# An antibody on the helical face of a NadR/Ttd14 AAA domain

The binder covers a mostly helical surface of a NadR/Ttd14 AAA domain-containing protein from unclassified Caudoviricetes, where nonpolar patches lie beside acidic side chains. All structures and effects on binding here come from computation, not experiment.

Target, possibly one domain of the protein: MSKIIFLCGSSSVGKTTIMHALEKYGAKPVVMSFRHVRAKLNNPSWADLGRKAALARQQQTLGFDIYRERLTEASGWKDDETYVFERCPVDIAGYSHSFRLNKLAMEMVEESISLFKLLADVHKVALIYRPVDMSFRYDRDDNARPSMHVRMKCDSFIDTNIDYVAQALSRSKNFKFMRSFVNDGEEIEDILKLVK

Starting antibody Fv, the first lead: VH: QVQLQQSGAELVRPGTSVKMSCKAAGYNFAMLSTGWIKQRPGHGLEWIGDILPIRGKINYNEKFKVKATLTADTSSVTAYMQLSSLTSEDSAIYYCTRLGTTSFAYWGQGTLVTVSA VL: DIVMTQSPSSLAMSVGQKVTLSCKSSQSYTGKFSPLSSLAWYQQKPGQSPKMLVYFGFLPASGVPDRFIGSGSGTDFTLTISSVQAEDLADYFCQQKYNNPFTFGAGTKLELK

The two are predicted to dock like this:
């Protein structure tokens, strides 16, 4: 039975640090990138995504479709390895909400529940949500990263809906949920225990 | 590594049936769909249908719904396709595929069926 | 049924030339997800099974050389081979998985001049 750890939260909440720590314990990182999606759309600025609903919808639906393909493939894994995904499908919903695609964002939350149930039928799954520490200072806005406003709206949406997602999975014996607040070795071991 | 190994070529008479197999390896067979594709020279590629073993869900191309019967056996890790009431139009290479959500990512080597009087 | 129309039907090229293959669908996907999510390109060499080159209309399959580039949107899609190699002699098919029945184009045969 494969073991799958999802790191959930907006960009810049320290997911890469957690992923590297888990990698030291033998977890295999799975990189999920919107780079090809954004290049396909001529690398729209984050301001353009906030202004142009059709463009934002194209980016977010294509990215979600690719993610669904990857998770469907993962349901067919037949090993005993531990995998860590630096993104979860609820992250994509959070950004969709930030672009005012509210109905689409809620549809993505519901489909994320279905995808987690699919995976938890055959694998041990942990969803690790890392909220923004309000004492953190985001980097300055640039075209390569979402603005602080976009990231904060995304974080708020994820925080509100992640408990709904966890509750919907509460009867699955193979699914575990944890909020992550610190980056110490004790927390990393606790995360690994969730999929043991 | 994903592998799909199909049964050998079949030489059969019109009006009979044939059952071919597709043995899977390298993935959880029950969790992913197995599809079937027909190829004849001059007729291109035609999707016949697919089966998802864990849910017993089968999708057929309406053109093949009476002709083809798809089954799967999770204990032997094998998908099957039976073709009934064979005619010369059924002479083709038949591929099994393991589906992604949107495409036919992995293919078996094909089973040649020849229907001859 | 969605008809996938490929052009040209055959093409003779020299090594190193840029090739563009066309695929047009008779209708676009109008559901909540992108039409590109259901479009794939396959290569079939003589005597072999088809091999997926591109999925989602633009993403290269694992192990596919960078010279194979999928593009397009709506109903118009292309596969570009930026510099044809001798081993690219094959038939090329596009395929949609929008609606049942899932359909393939009739193919483009690429021949070496």
């Amino acid at each position: 039975m494969s073991k799958i750890i999802f790191l959930c939260g907006s960009s810049s909440v320290g997911k890469t640090t957690i992923m590297h720590a888990l990698e030291k314990y033998g977890a295999k990182p799975v990189v999920m990138s919107f780079r090809h999606v954004r290049a396909k759309l001529n690398n729209p600025s984050w301001a353009d995504l906030g202004r142009k609903a059709a463009l934002a919808r194209q980016q977010q639906t294509l990215g979600f479709d690719i993610y669904r393909e990857r998770l469907t493939e993962a349901s067919g894994w037949k090993d005993d390895e531990t995998y860590v995904f630096e993104r979860c499908p609820v992250d994509i919903a959070g950004y969709s909400h930030s672009f005012r695609l509210n109905k689409l964002a809620m549809e993505m939350v519901e489909e994320s529940i279905s995808l987690f149930k699919l995976l938890a039928d055959v694998h041990k799954v942990a969803l690790i949500y890392r909220p923004v520490d309000m004492s953190f200072r985001y980097d300055r806005d640039d075209n390569a990263r979402p603005s602080m406003h976009v990231r904060m709206k995304c974080d708020s949406f994820i925080d509100t809906n992640i408990d709904y997602v966890a509750q919907a999975l509460s009867r699955s014996k193979n699914f575990k949920f944890m909020r992550s607040f610190v980056n110490d070795g004790e927390e990393i071991e606790d995360i690994l225990k969730l999929v043991k | 590594q994903v592998q799909l190994q199909q049964s050998g070529a079949e030489l059969v008479r019109p009006g009979t049936s044939v059952k071919m197999s597709c043995k899977a390896a390298g993935y959880n067979f029950a969790m992913l769909s197995t599809g079937w594709i027909k190829q004849r020279p001059g007729h291109g590629l035609e999707w016949i249908g697919d089966i998802l073993p864990i849910r017993g869900k089968i999708n057929y191309n309406e053109k093949f719904k009476v002709k083809a019967t798809l089954t799967a056996d999770t204990s032997s890790v094998t998908a099957y396709m039976q073709l009934s009431s064979l005619t010369s139009e059924d002479s083709a290479i038949y591929y099994c595929t393991r589906l992604g959500t949107t495409s036919f990512a992995y293919w078996g080597q094909g089973t040649l069926v020849t229907v001859s009087a | 049924d969605i008809v996938m129309t490929q052009s040209p039907s055959s093409l003779a090229m020299s090594v190193g030339q840029k090739v563009t293959l066309s695929c047009k669908s008779s209708q676009s996907y109008t559901g909540k997800f992108s039409p590109l999510s259901s479009l794939a390109w396959y290569q079939q060499k003589p005597g072999q099974s088809p091999k997926m080159l591109v999925y989602f209309g633009f993403l290269p399959a694992s192990g596919v050389p960078d010279r194979f580039i999928g593009s397009g949107s709506g109903t118009d899609f292309t596969l570009t081979i930026s510099s044809v190699q001798a081993e690219d002699l094959a038939d090329y098919f596009c395929q949609q998985k929008y609606n049942n029945p899932f359909t393939f184009g009739a193919g483009t045969k690429l021949e070496l001049k």

Numbering is sequential along each chain. Binder residues are marked heavy-chain or light-chain, and unmarked residues belong to the target.

## The helical face

Light-chain F58 packs against H36, V37, K40 and L62, and the heavy-chain T102 backbone hydrogen-bonds to E69. In the model, does heavy-chain T102F with light-chain F58S tighten or loosen the complex?

Result: It loosens the modelled complex greatly, leaving no reliable pose. Serine probably cannot replace the ring's broad packing, though the added heavy-chain bulk may also matter.

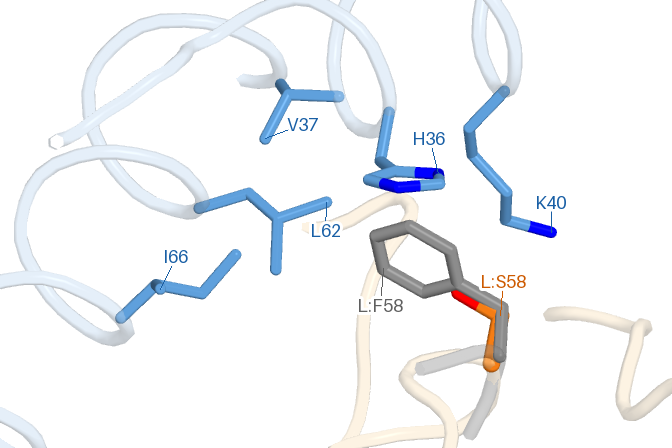
Light-chain F58S near H36, V37, K40 and L62, with old side chains gray, new ones orange and target residues blue. The close-ups each come from a single predicted structure, whose polar contacts are dashed; only those that persist from model to model count as bonds in the text.

Heavy-chain L32 rests on T72 and G76, and light-chain F33 on F64, R68 and E111. Does heavy-chain L32F with light-chain F33L gain or lose predicted affinity?

Result: It loses much predicted affinity. The new phenylalanine adds E73, but the leucine finds no steady partner and the binder shifts, losing heavy-chain contacts with S75 and E69. Either change could be responsible.

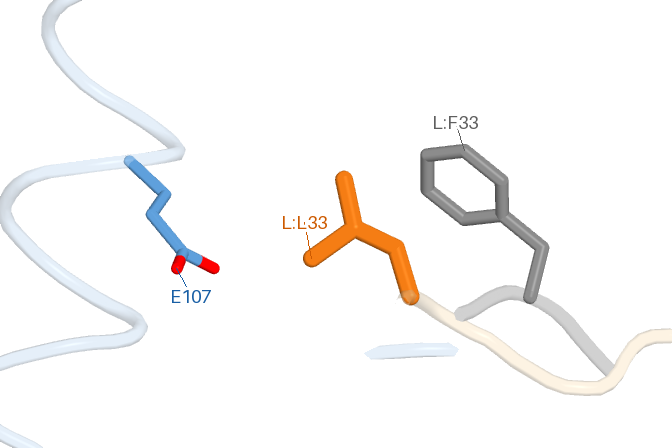
Light-chain F33L, shown with E107.

Light-chain L36 grazes K40, which light-chain F58 also touches. Predict the consequence of light-chain L36S/F58W for target engagement.

Result: Probably far weaker engagement, with no dependable pose. Tryptophan may be too large for its site, or serine may offer too little surface.

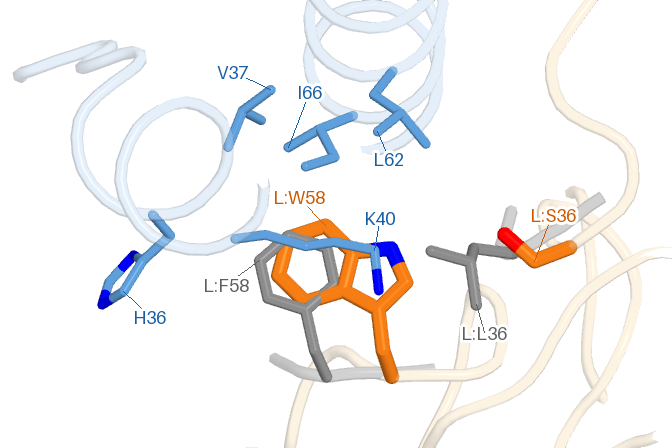
Light-chain L36S/F58W near H36, K40 and L62.

Light-chain S34 lightly brushes T61, L62 and D65, while light-chain L36 barely reaches K40. Does light-chain S34I/L36F tighten or loosen the modelled complex?

Result: It loosens the modelled complex. Isoleucine packs on D65 and hydrogen-bonds to it through the backbone, and phenylalanine covers K40 and L62, but heavy-chain T102 loses its bond to E69. These contacts do not clearly explain the decline.

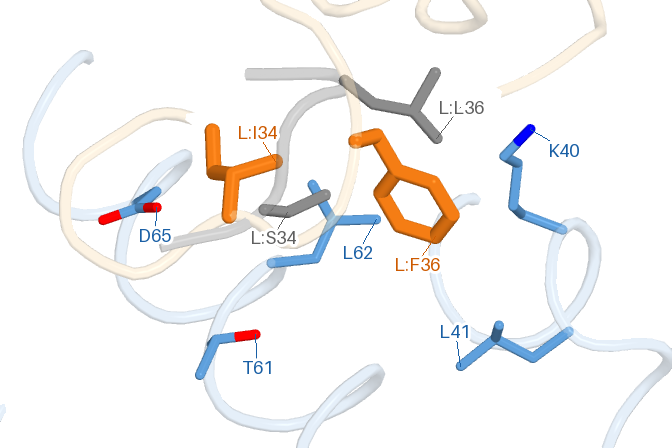
Light-chain S34I/L36F beside K40, T61, L62 and D65.

## The helix end and its glutamates

Heavy-chain N28 packs on G76 and shares a backbone hydrogen bond with it, and light-chain L36 still grazes K40. Does heavy-chain N28R with light-chain L36Y gain or lose predicted affinity?

Result: It gains predicted affinity and becomes the current lead. Arginine keeps the G76 contacts, extends over W77, K78 and V122, and hydrogen-bonds to the W77 backbone. Tyrosine covers K40 and L62. Both plausibly help by burying more surface. Heavy-chain T102 again loses its bond, so that loss alone is unlikely to explain the previous step.

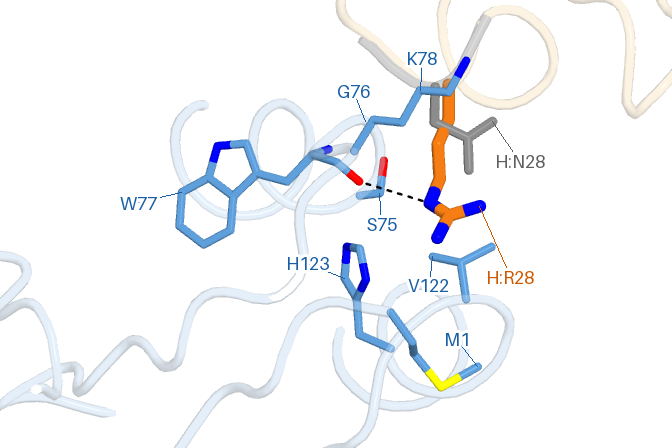
Heavy-chain N28R near G76, W77, K78 and V122.

Heavy-chain S103 and A105, in CDR-H3, have no steady target contact. What does heavy-chain S103N/A105K predict for engagement?

Result: Probably stronger engagement, and both changes join the current lead. Lysine forms a salt bridge with E73, while asparagine just reaches E69. Pairing a positive charge with the acidic helix is the likelier benefit, though neither change is tested alone.

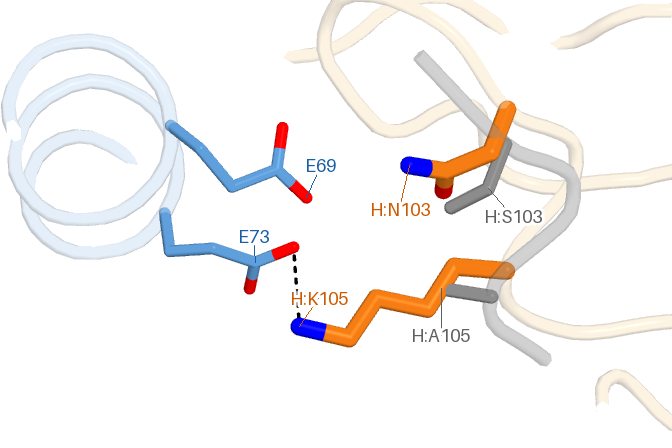
Heavy-chain S103N/A105K beside E69 and E73.

## The surface around D65

Light-chain S37 packs against D65 and hydrogen-bonds to it, while light-chain F58 covers H36, K40 and L62. In the model, does light-chain S37Y/F58V tighten or loosen the complex?

Result: It loosens the modelled complex greatly. Tyrosine hardly meets D65, and valine retains only K40. The binder shifts, light-chain S34 loses its bond to D65, and light-chain Y36 leaves K40 and L62. A small polar residue and a broad ring seem to suit these sites better.

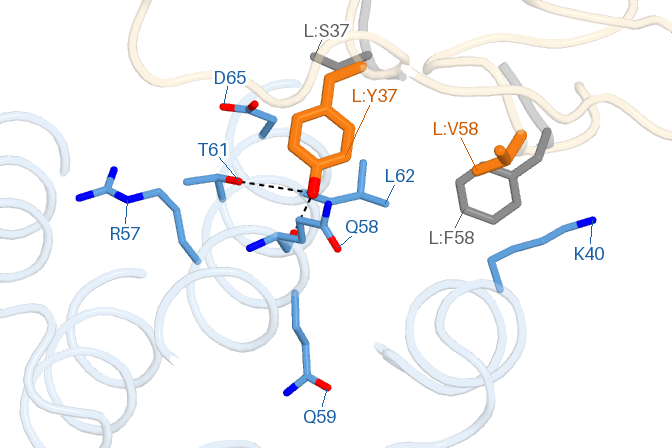
Light-chain S37Y/F58V near K40, L62 and D65.

Light-chain F33 now lies against D65 and R68, and light-chain P101 has no lasting target contact. Does light-chain F33L/P101V gain or lose predicted affinity?

Result: It gains predicted affinity and becomes the current lead. Leucine keeps only D65 and valine makes no steady contact, but light-chain S34 gains T61 and light-chain Y36 gains L41. The loop may settle more closely. Light-chain F33L fared badly earlier, with another partner in another background, so its effect cannot be read from either step alone.

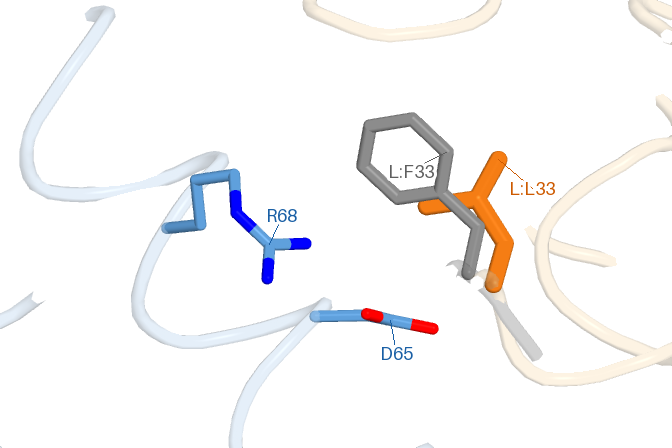
Light-chain F33L beside D65 and R68.

## The heavy-chain loops and their light-chain neighbours

Heavy-chain Y27 skims G76 and K78, and heavy-chain G100 skims E69. Predict how heavy-chain Y27F/G100H affects engagement.

Result: Probably far weaker engagement. Histidine packs on E69 and E73, while phenylalanine has no steady contact. Heavy-chain R28 gains a salt bridge with D79 but gives up G76 and its bond to W77. That suggests a new charge pair cannot make up for a displaced anchor.

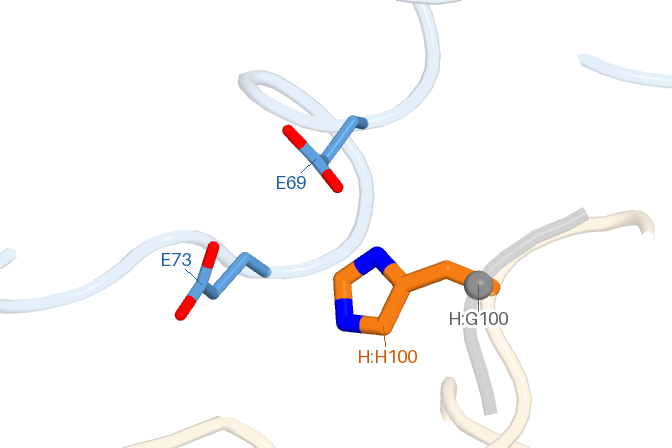
Heavy-chain G100H beside E69 and E73.

Heavy-chain R28 spans G76, W77, K78 and V122, and light-chain F56 packs on D65, I66 and E69. Does heavy-chain R28W with light-chain F56R tighten or loosen the modelled complex?

Result: It loosens the modelled complex sharply, and no reliable pose emerges. Tryptophan lacks arginine's flexible reach, and arginine, despite the nearby acids, may replace the ring's packing poorly.

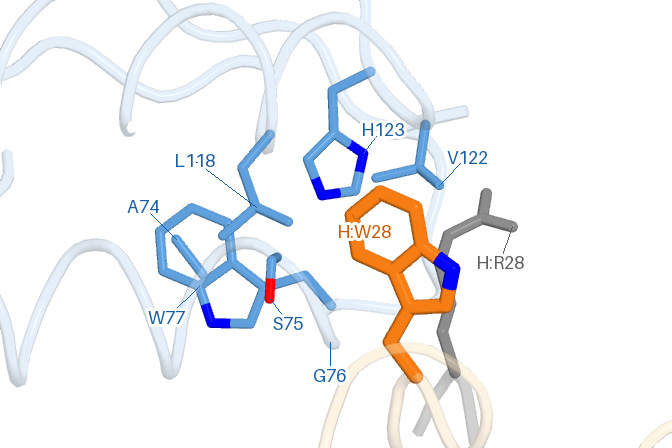
Heavy-chain R28W near G76, W77 and V122.

Heavy-chain G26 has no steady partner, and heavy-chain Y27 only brushes G76 and K78. Does heavy-chain G26L/Y27W gain or lose predicted affinity?

Result: It loses much predicted affinity, and its placement is uncertain. Glycine allows backbone angles that other residues resist, so replacing it or enlarging its neighbour may distort CDR-H1.

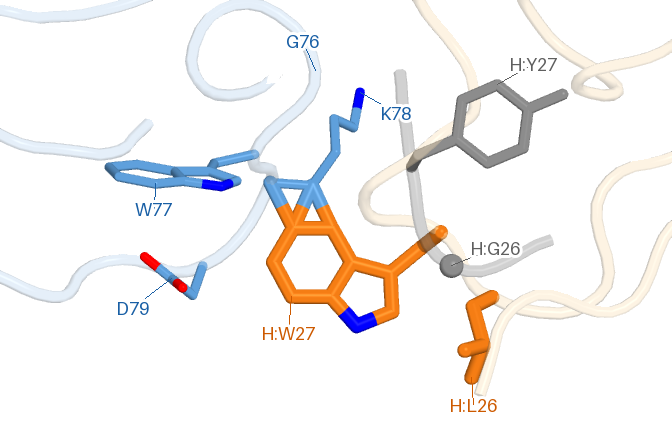
Heavy-chain G26L/Y27W near G76, W77, K78 and D79.

Light-chain L33 packs on D65, while heavy-chain G26 makes no lasting contact. What does heavy-chain G26L with light-chain L33K predict for engagement?

Result: Probably far weaker engagement, with no trustworthy pose. Lysine could pair with D65 but might be repelled by R68. The glycine replacement, shared with the previous step, is also suspect.

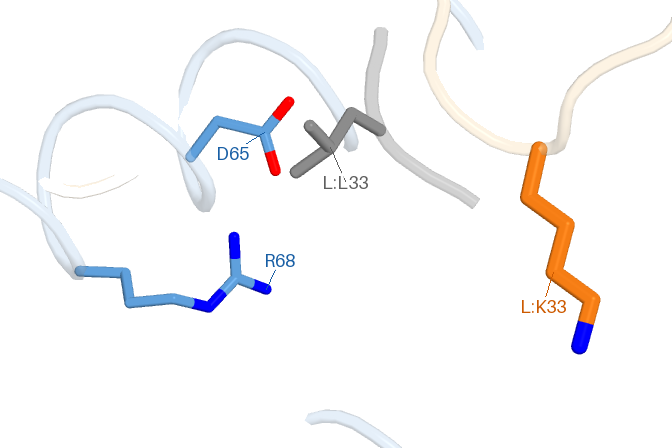
Light-chain L33K beside D65 and R68.

Heavy-chain R28 hydrogen-bonds to the backbones of G76 and W77, and heavy-chain G100 barely meets E69. In the model, does heavy-chain R28K/G100F tighten or loosen the complex?

Result: It loosens the modelled complex greatly, leaving the pose unresolved. Lysine keeps the charge but lacks arginine's flat hydrogen-bonding group, and phenylalanine may crowd the helix.

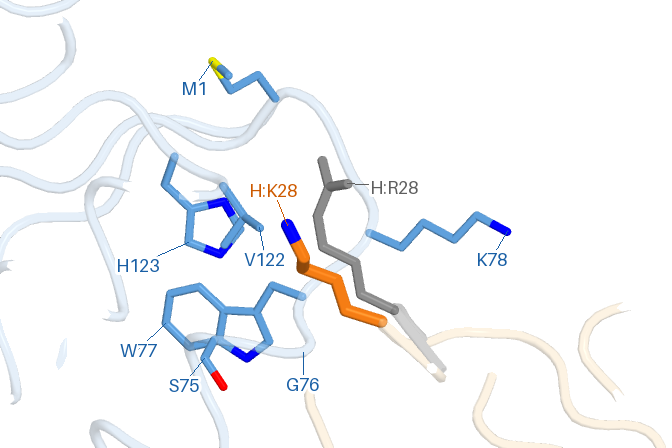
Heavy-chain R28K near G76, W77, K78 and V122.

Heavy-chain G26 has no steady contact, and heavy-chain G100 sits just within reach of E69. Does heavy-chain G26E/G100Y gain or lose predicted affinity?

Result: It loses much predicted affinity and has no dependable pose. Removing a glycine from each of two loops may upset the shape of either.

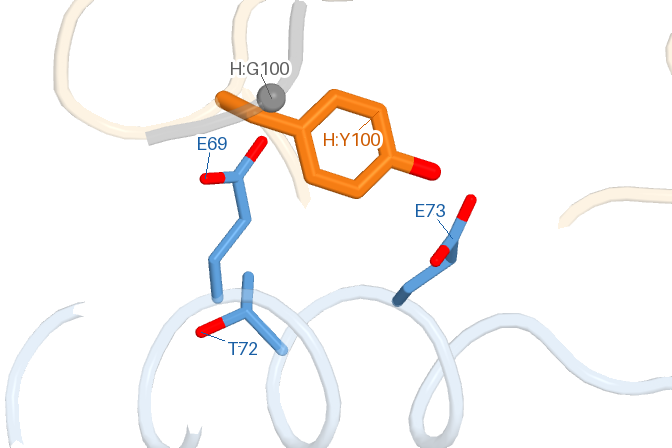
Heavy-chain G100Y near E69, T72 and E73.

Light-chain Y36 covers K40, L41 and L62, while heavy-chain G100 grazes E69. Predict the consequence of heavy-chain G100Y with light-chain Y36T for engagement.

Result: Probably far weaker engagement, without a reliable pose. Threonine is likely too short to span that patch. Every ring tried in place of heavy-chain G100 accompanies a large drop, suggesting little room, though each comes with a second change.

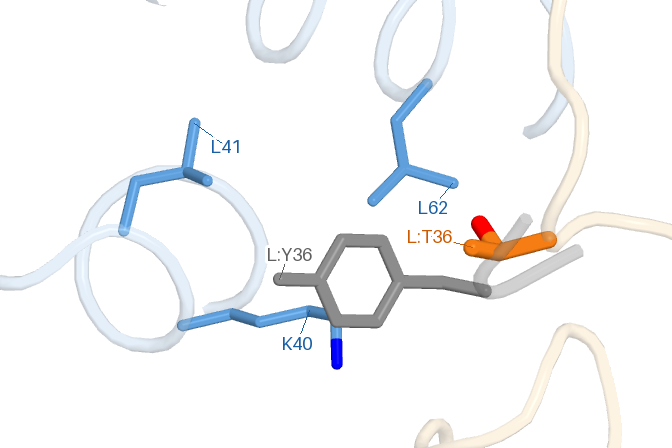
Light-chain Y36T beside K40, L41 and L62.

Heavy-chain M31 packs on S75, L118 and V122, and heavy-chain G26 has no steady partner. Does heavy-chain G26D/M31Q tighten or loosen the modelled complex?

Result: It loosens the modelled complex. Aspartate makes no steady contact. Glutamine keeps V122 and hydrogen-bonds to the backbones of G76 and W77, but abandons S75 and L118, and light-chain Y36 loses L41. Methionine probably suits this nonpolar patch better, although losing the glycine may also cost.

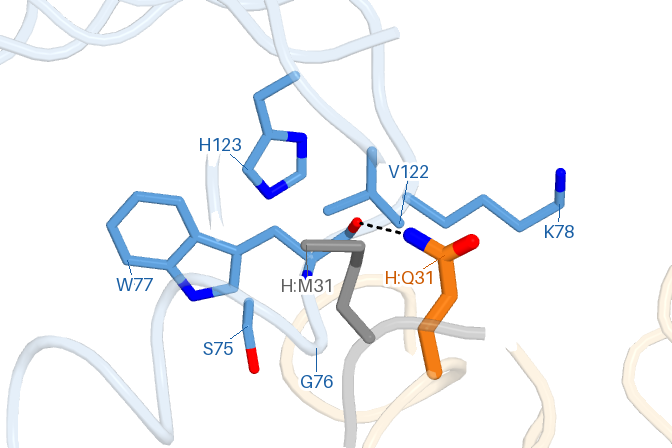
Heavy-chain M31Q near S75, G76, W77 and V122.

## The whole interface

The best design carries heavy-chain N28R/S103N/A105K and light-chain F33L/L36Y/P101V. It is predicted to bind far better than the start, with a confidently modelled interface.

Final sequence: VH: QVQLQQSGAELVRPGTSVKMSCKAAGYRFAMLSTGWIKQRPGHGLEWIGDILPIRGKINYNEKFKVKATLTADTSSVTAYMQLSSLTSEDSAIYYCTRLGTTNFKYWGQGTLVTVSA VL: DIVMTQSPSSLAMSVGQKVTLSCKSSQSYTGKLSPYSSLAWYQQKPGQSPKMLVYFGFLPASGVPDRFIGSGSGTDFTLTISSVQAEDLADYFCQQKYNNVFTFGAGTKLELK

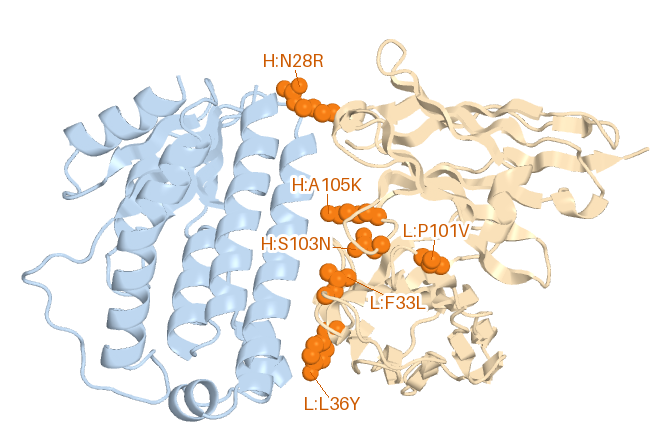
The final complex, with the target pale blue, the binder pale orange and the changed side chains as orange spheres.

At the helix end, the predictions favor heavy-chain R28 reaching along G76 to K78, with nonpolar heavy-chain M31 on L118 and V122 and heavy-chain L32 on T72. On the acidic stretch, they favor positive heavy-chain R98 and K105 at E73, and polar heavy-chain T101 and N103 hydrogen-bonding to E69.

Around D65, they favor small light-chain S34 and S37 for hydrogen bonds, with light-chain L33 alongside. Aromatic light-chain Y36, F56 and F58, joined by light-chain L59, cover the surface formed by H36, K40, L41, L62 and I66.

The predictions disfavor replacing heavy-chain G26, G100 or R28, shrinking light-chain Y36, exchanging light-chain F58 for smaller or larger residues, and trading nonpolar packing for polar contacts. Because every step pairs two changes, these preferences remain inferences.